# Shaping a minibinder interface with VanR

The target is VanR-F_1_AF155139, from Enterobacteriaceae.

Target sequence: MKPTSVIIMDTHPIIRMSIEVLLQKNSELQIVLKTDDYRITIDYLRTRPVDFIIMDIDLPGTDGFTFLKRIKQIQSTVKVLFLSSKSG

Starting binder sequence: SKKWSLKAGYVGEEGLYFILELLEAMGIVIKALRDNTDDPEEKEMYTAMAKNVRELYDKYAAELN

Predicted complex (target, then binder):
Amino acid sequence: MKPTSVIIMDTHPIIRMSIEVLLQKNSELQIVLKTDDYRITIDYLRTRPVDFIIMDIDLPGTDGFTFLKRIKQIQSTVKVLFLSSKSG
Amino acid sequence: SKKWSLKAGYVGEEGLYFILELLEAMGIVIKALRDNTDDPEEKEMYTAMAKNVRELYDKYAAELN
């Protein structure tokens, strides 16, 4: 079975540490891209299938909802998980 | 900020299972951070974060039923 492919678009430390815990427990997961640049993610999605994108919806310089729509237009099957932390 | 608030979103039913696994992993990480600090304010912060993560976990787990 092909590993579950994941893109990470977040610098939040707890999310990164949590993903490392998942990787230790689940050899079926593979991180295929780490970036905070939405254009790099878009270019990747045009040429390669991805199962999950984990992102912070509050990324500077981007409207997370517009980005989500764009992602789904390119790959309708991709699952997007976002976390929004409120810290003032 | 005076409070931590965590929101999650997903597309597709398979995302629900993955977000539950991620939330469980976050709980593990937060507990470890809380156990490894001597600062009472940090311990209180991590306790509140763990509660938030558990509440989200319960919310999404209920959607499986």

All structures and changes in binding described here are computed predictions, and none has been checked by experiment.

## The binder's strand and first helix

The first trial makes A8→L on the binder's strand, where alanine only brushes target F82 and L83. Predicted binding is unchanged, and the starting design remains the current lead. Leucine touches the same pair just as lightly, apparently finding nothing to fill.

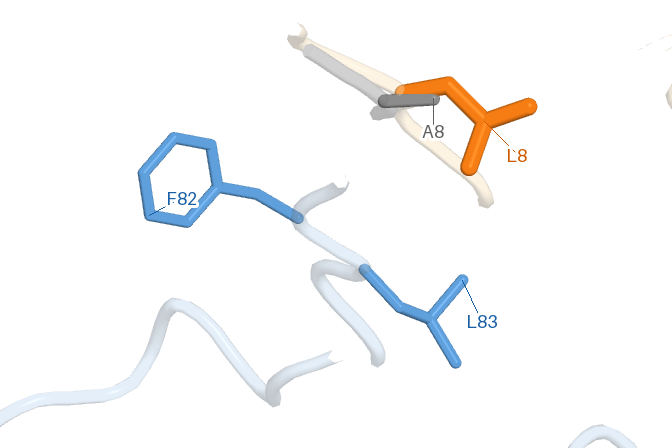
A8→L beside target F82 and L83, with the old side chain gray, the new one orange and target residues blue. In every panel, a dashed line is a polar contact in that particular model; the text follows the consensus of the predictions, so the two can differ.

Next come E21→W and L22→D in the first helix. Binder E21 grazes target L22 and N26, while binder L22 rests against target L22. Predicted affinity is far lower, and both edits are dropped. No reliable bound arrangement emerges. A carboxylate facing hydrophobic surface is a plausible cause, though the bulky tryptophan may contribute.

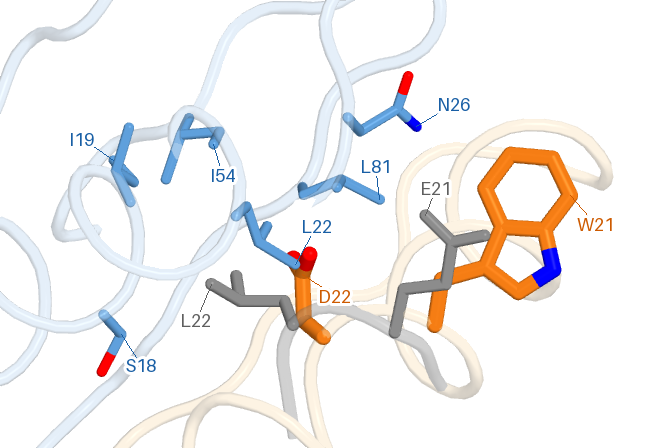
E21→W and L22→D, laid onto the earlier pose, near target I19, L22, N26 and I54.

K3→H and V11→L replace a strand lysine that skims target K86 and S87 and a loop valine that leans on target K72. Predicted binding stays about the same, so neither is kept. Binder H3 forms a backbone hydrogen bond with target G88, and binder L11 meets target L68 and V80, bonding to the latter's backbone. These new contacts bring no evident benefit.

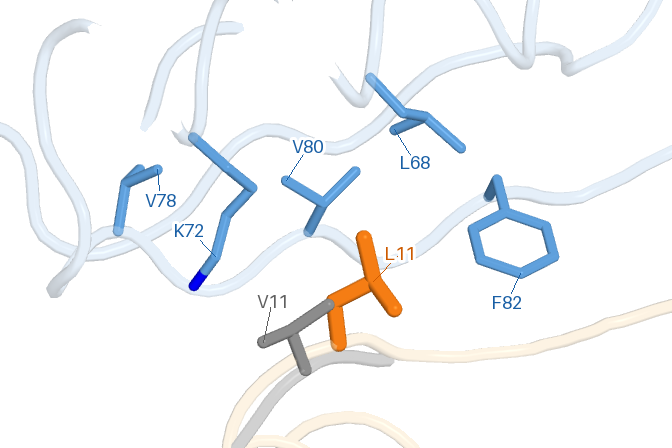
V11→L among target L68, K72, V80 and F82.

G15→A and F18→Q alter the first helix, where the glycine lies just within reach of target F52 and K79, and the phenylalanine nestles among target L22, L29, F52 and I54. The pair is expected to reduce affinity and is discarded. The binder's placement becomes uncertain, probably because a polar amide suits this hydrophobic patch poorly, although the added methyl could also interfere.

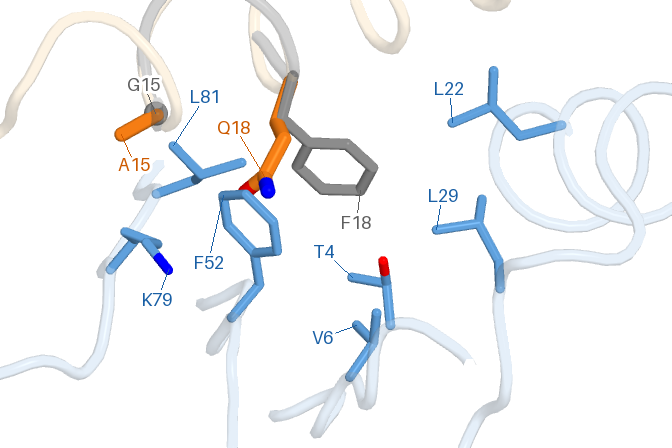
G15→A and F18→Q, laid onto the earlier pose, near target L22, L29, F52 and K79.

## The second helix and the loop

M45→E changes a second-helix residue with no lasting target contact. Predicted affinity is higher, and this variant becomes the current lead. The glutamate makes no steady contact either. Backbone bonds appear with target K86 and G88 and disappear with target F82 and S84, but the contacts do not explain the gain.

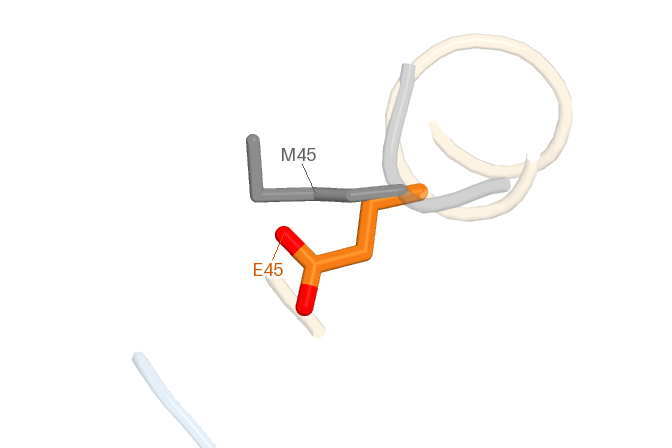
M45→E, with no target residue close enough to draw.

The following trial combines L6→I, at a strand residue lying against target L83, with G9→D, at a loop residue that scarcely reaches target V80. The modelled interface improves, and both edits carry forward. Isoleucine retains the contact with target L83. Aspartate forms a salt bridge with target K72, sits against target L68 and V80, and hydrogen-bonds to the V80 backbone. This anchoring is the likelier explanation, though neither edit is tested alone.

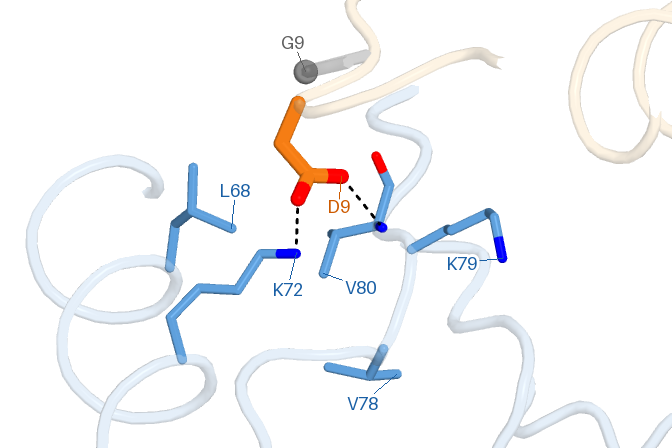
G9→D beside target L68, K72 and V80.

## Around target L81 and F82

L22→T shortens the binder leucine that contacts target L22. Predicted binding is reduced, so leucine stays. Threonine touches target L81 instead. Being smaller, more polar and less comfortable in a helix, it probably serves this hydrophobic site less well.

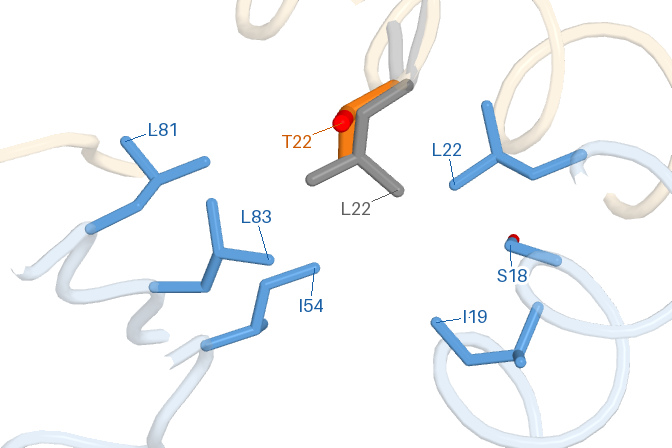
L22→T near target L22, I54, L81 and L83.

Y10→F removes the hydroxyl from a loop tyrosine resting on target K79. This edit is expected to enhance affinity and joins the current lead. The ring now engages target F52, V80 and L81 as well as K79, suggesting that it settles into nonpolar surroundings more easily without a hydroxyl to satisfy.

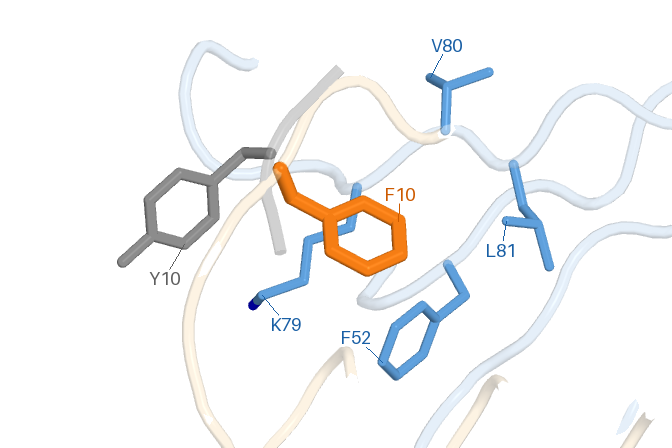
Y10→F with target F52, K79, V80 and L81.

K7→Y and E14→Q are tried together. The strand lysine shares a backbone bond with target F82, while the helix glutamate forms a salt bridge with target K79 but lies near the like-charged target D51. Predicted binding is essentially unchanged, and the current lead stands. Tyrosine keeps the backbone bond and adds packing against target F82; glutamine touches target F52 and hydrogen-bonds to target K79. Extra packing and relieved repulsion may offset the lost salt bridge.

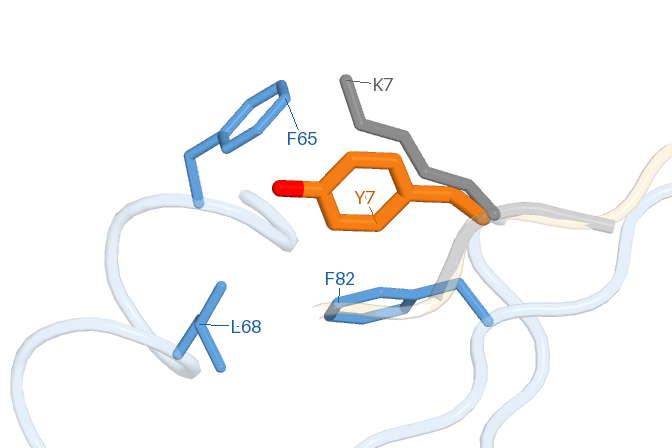
K7→Y near target F65, L68 and F82.

## The helical face and the binder's N-terminus

A25→G takes away a first-helix methyl tucked among target S18, V21 and L22. The modelled interface deteriorates, and alanine is retained. Glycine makes only faint contact with those residues, so it likely leaves a gap while also loosening the helix.

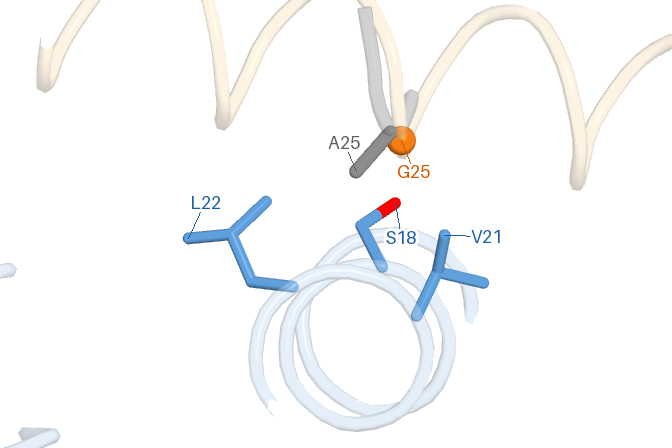
A25→G facing target S18, V21 and L22.

On the strand, K3→N and W4→Q replace a lysine in light contact with target S84, S85 and K86 and a tryptophan spanning target H12, I14, I15, S84 and S85. Predicted affinity is much lower, and neither edit survives. The model finds no dependable placement. Losing the broad indole surface is the probable cause, though the asparagine's share is unknown.

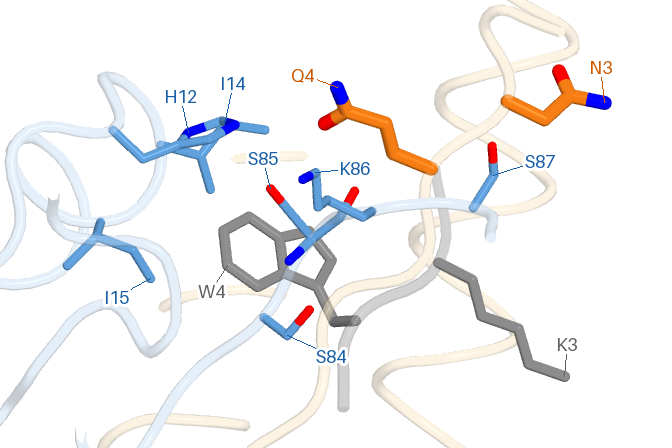
K3→N and W4→Q, laid onto the earlier pose, near target H12, I14, I15 and S85.

S1→L changes the binder's first residue, which just reaches target S87. Predicted binding is reduced, and serine remains. Leucine merely skims target K86 and S87. It may leave a greasy side chain exposed, but the contacts offer no clear explanation.

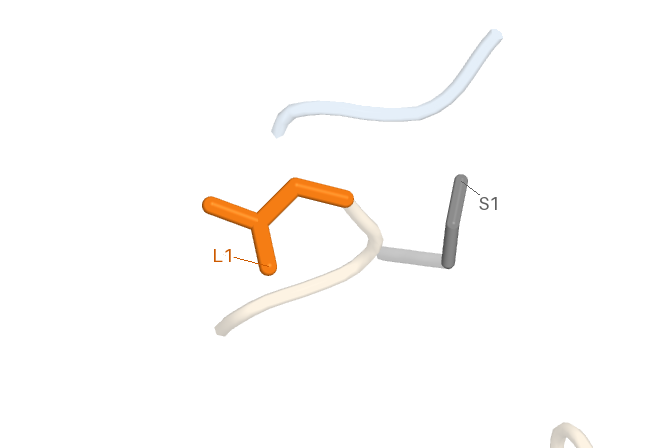
S1→L, with the old binder laid onto the new pose and no target residue close enough to draw.

G15→S and L33→F modify opposite ends of the first helix, where the glycine grazes target F52 and the leucine covers target I14 and M17. The modelled interface deteriorates sharply, so both are set aside. Serine lightly touches target K79 and phenylalanine adds target P13, but binder I28 loses its packing with target V21, as does binder M49 with target I14. Either larger side chain might displace the helix.

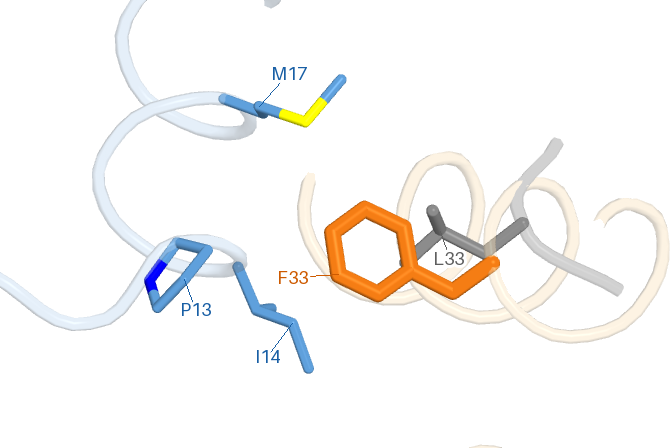
L33→F against target P13, I14 and M17.

## The hydrophobic center and its rim

I6→K and L22→M come next. The strand isoleucine lies against target L81 and L83, and the helix leucine loosely borders both, along with target S18, I19, L22 and I54. Predicted affinity is far lower, and the current lead is kept. No trustworthy complex is obtained. Burying a lysine among leucines seems the likelier fault, although methionine cannot be cleared.

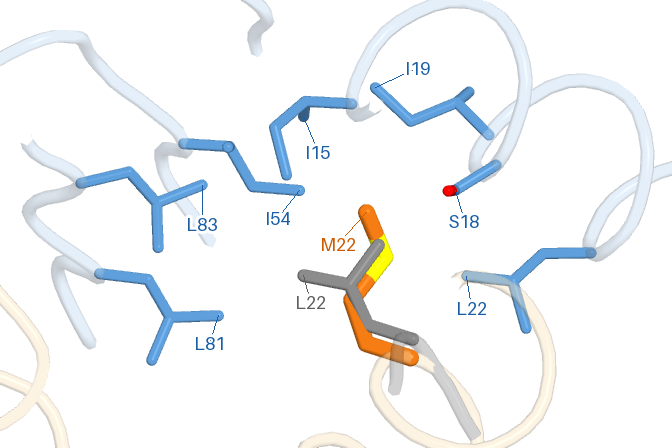
L22→M near target I19, L22, I54, L81 and L83.

F18→M and I28→L involve the binder ring held by target V6, L29, F52, I54 and L81, and a helix isoleucine resting on target V21 and K25. Together they are expected to reduce affinity, and neither is adopted. Methionine keeps firm contact only with target F52, while leucine hardly reaches its two partners. Both sites lose packing, suggesting that shape matters as well as hydrophobicity.

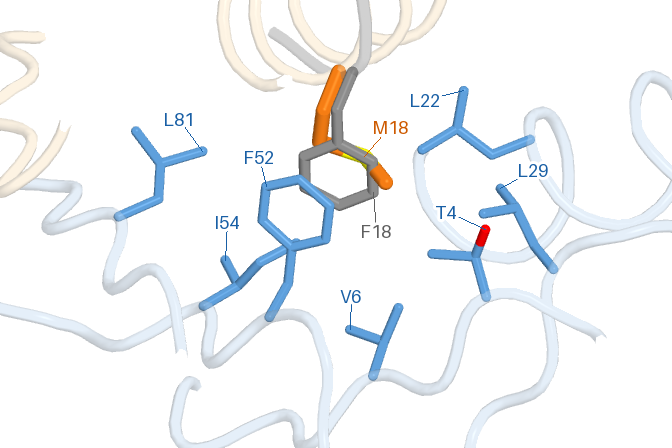
F18→M among target V6, L29, F52, I54 and L81.

M49→Q replaces a second-helix methionine that leans on target I14. Predicted binding holds level, and methionine stays. Glutamine makes only glancing contact there, implying that this packing contributes little.

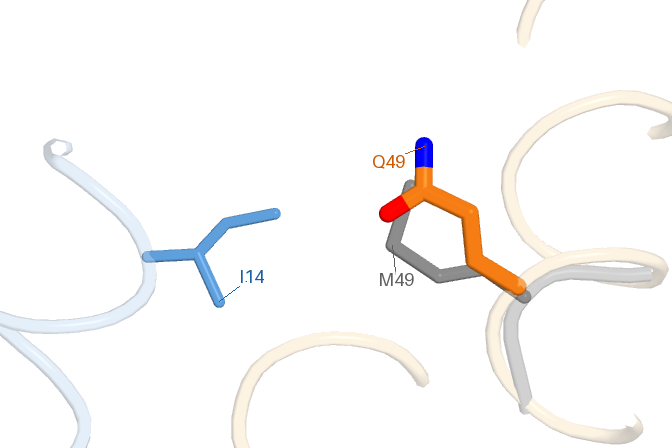
M49→Q beside target I14.

## The paired strands

K2→E and A8→P change two strand residues with only light contacts, the lysine with target S85 and S87 and the alanine with target V80 and L81. Predicted binding is improved, and both enter the current lead. Glutamate lies loosely by target H12, S85, K86 and S87, and proline fits against target L81. Proline may stiffen the approach to the loop, and the charge reversal may suit target K86, but their effects cannot be separated.

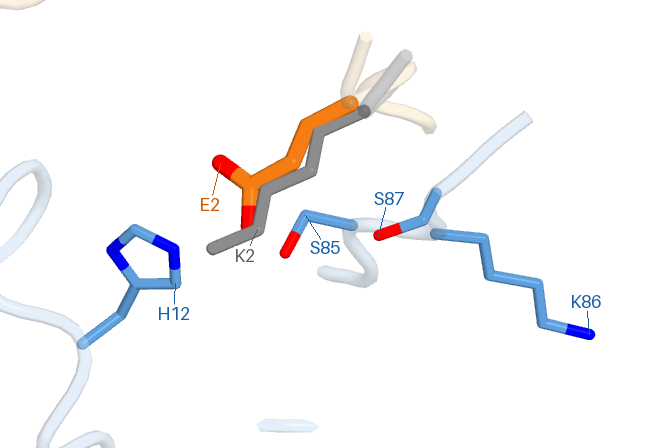
K2→E near target H12, S85, K86 and S87.

Another trial combines K7→Y on the strand, V11→S in the loop, Y17→R in the first helix and T47→E in the second. The lysine has a backbone bond with target F82, and the others have no persistent target contact. Predicted affinity is higher, and all four are kept. Tyrosine preserves that bond and settles against target I57 and F82, while the rest still make no steady contact. Aromatic packing may help, but K7→Y brought no predicted gain when paired with E14→Q, so the more polar surface could also matter.

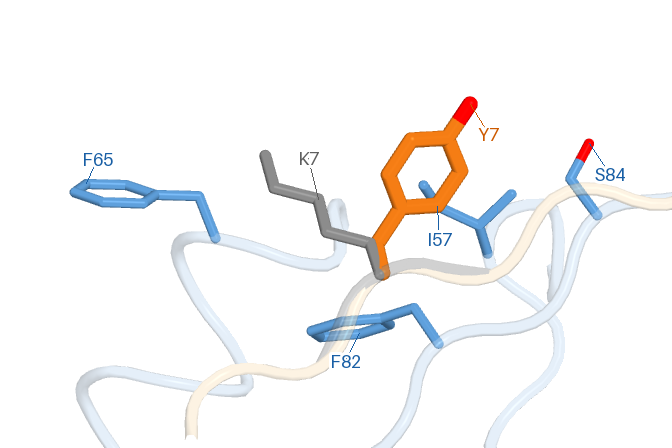
K7→Y with target I57, F65, F82 and S84.

## What the target asks of a binder

This last variant is the best overall, with a confidently modelled interface and predicted binding far better than at the start. It carries K2→E, L6→I, K7→Y, A8→P, G9→D, Y10→F, V11→S, Y17→R, M45→E and T47→E.

Final binder sequence: SEKWSIYPDFSGEEGLRFILELLEAMGIVIKALRDNTDDPEEKEEYEAMAKNVRELYDKYAAELN

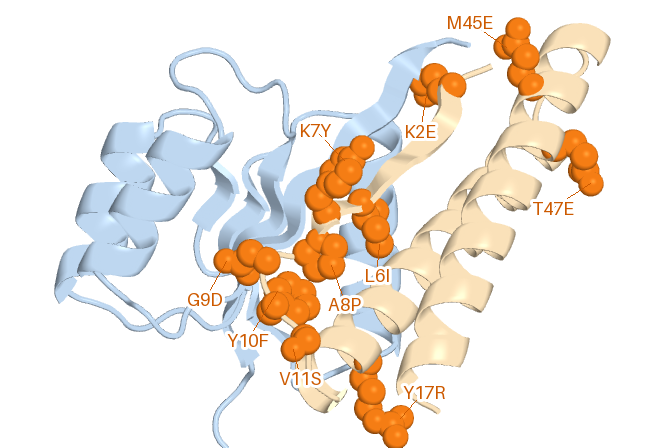
The final complex, with the target pale blue, the binder pale orange and side chains that differ from the start as orange spheres.

The predictions favor a binder strand and loop that pair backbone to backbone along target V80 to G88, beside a helix with a closely fitted hydrophobic face. On the binder, they favor a large aromatic at position 4 over target H12, I14 and I15, an aliphatic residue at 6 against target L81 and L83, and phenylalanines at 10 and 18 around target F52. Leucine suits binder position 22, and alanine suits 25. Aspartate at binder position 9 complements target K72, while Y7 and P8 add packing, though all three arrive alongside other edits.

The predictions argue against charged or polar replacements at binder positions 4, 6, 18 and 22, glycine at 25 and leucine at 1. Enlarging binder G15 or L33, or reshaping I28, also looks risky, although that evidence comes only from combined edits.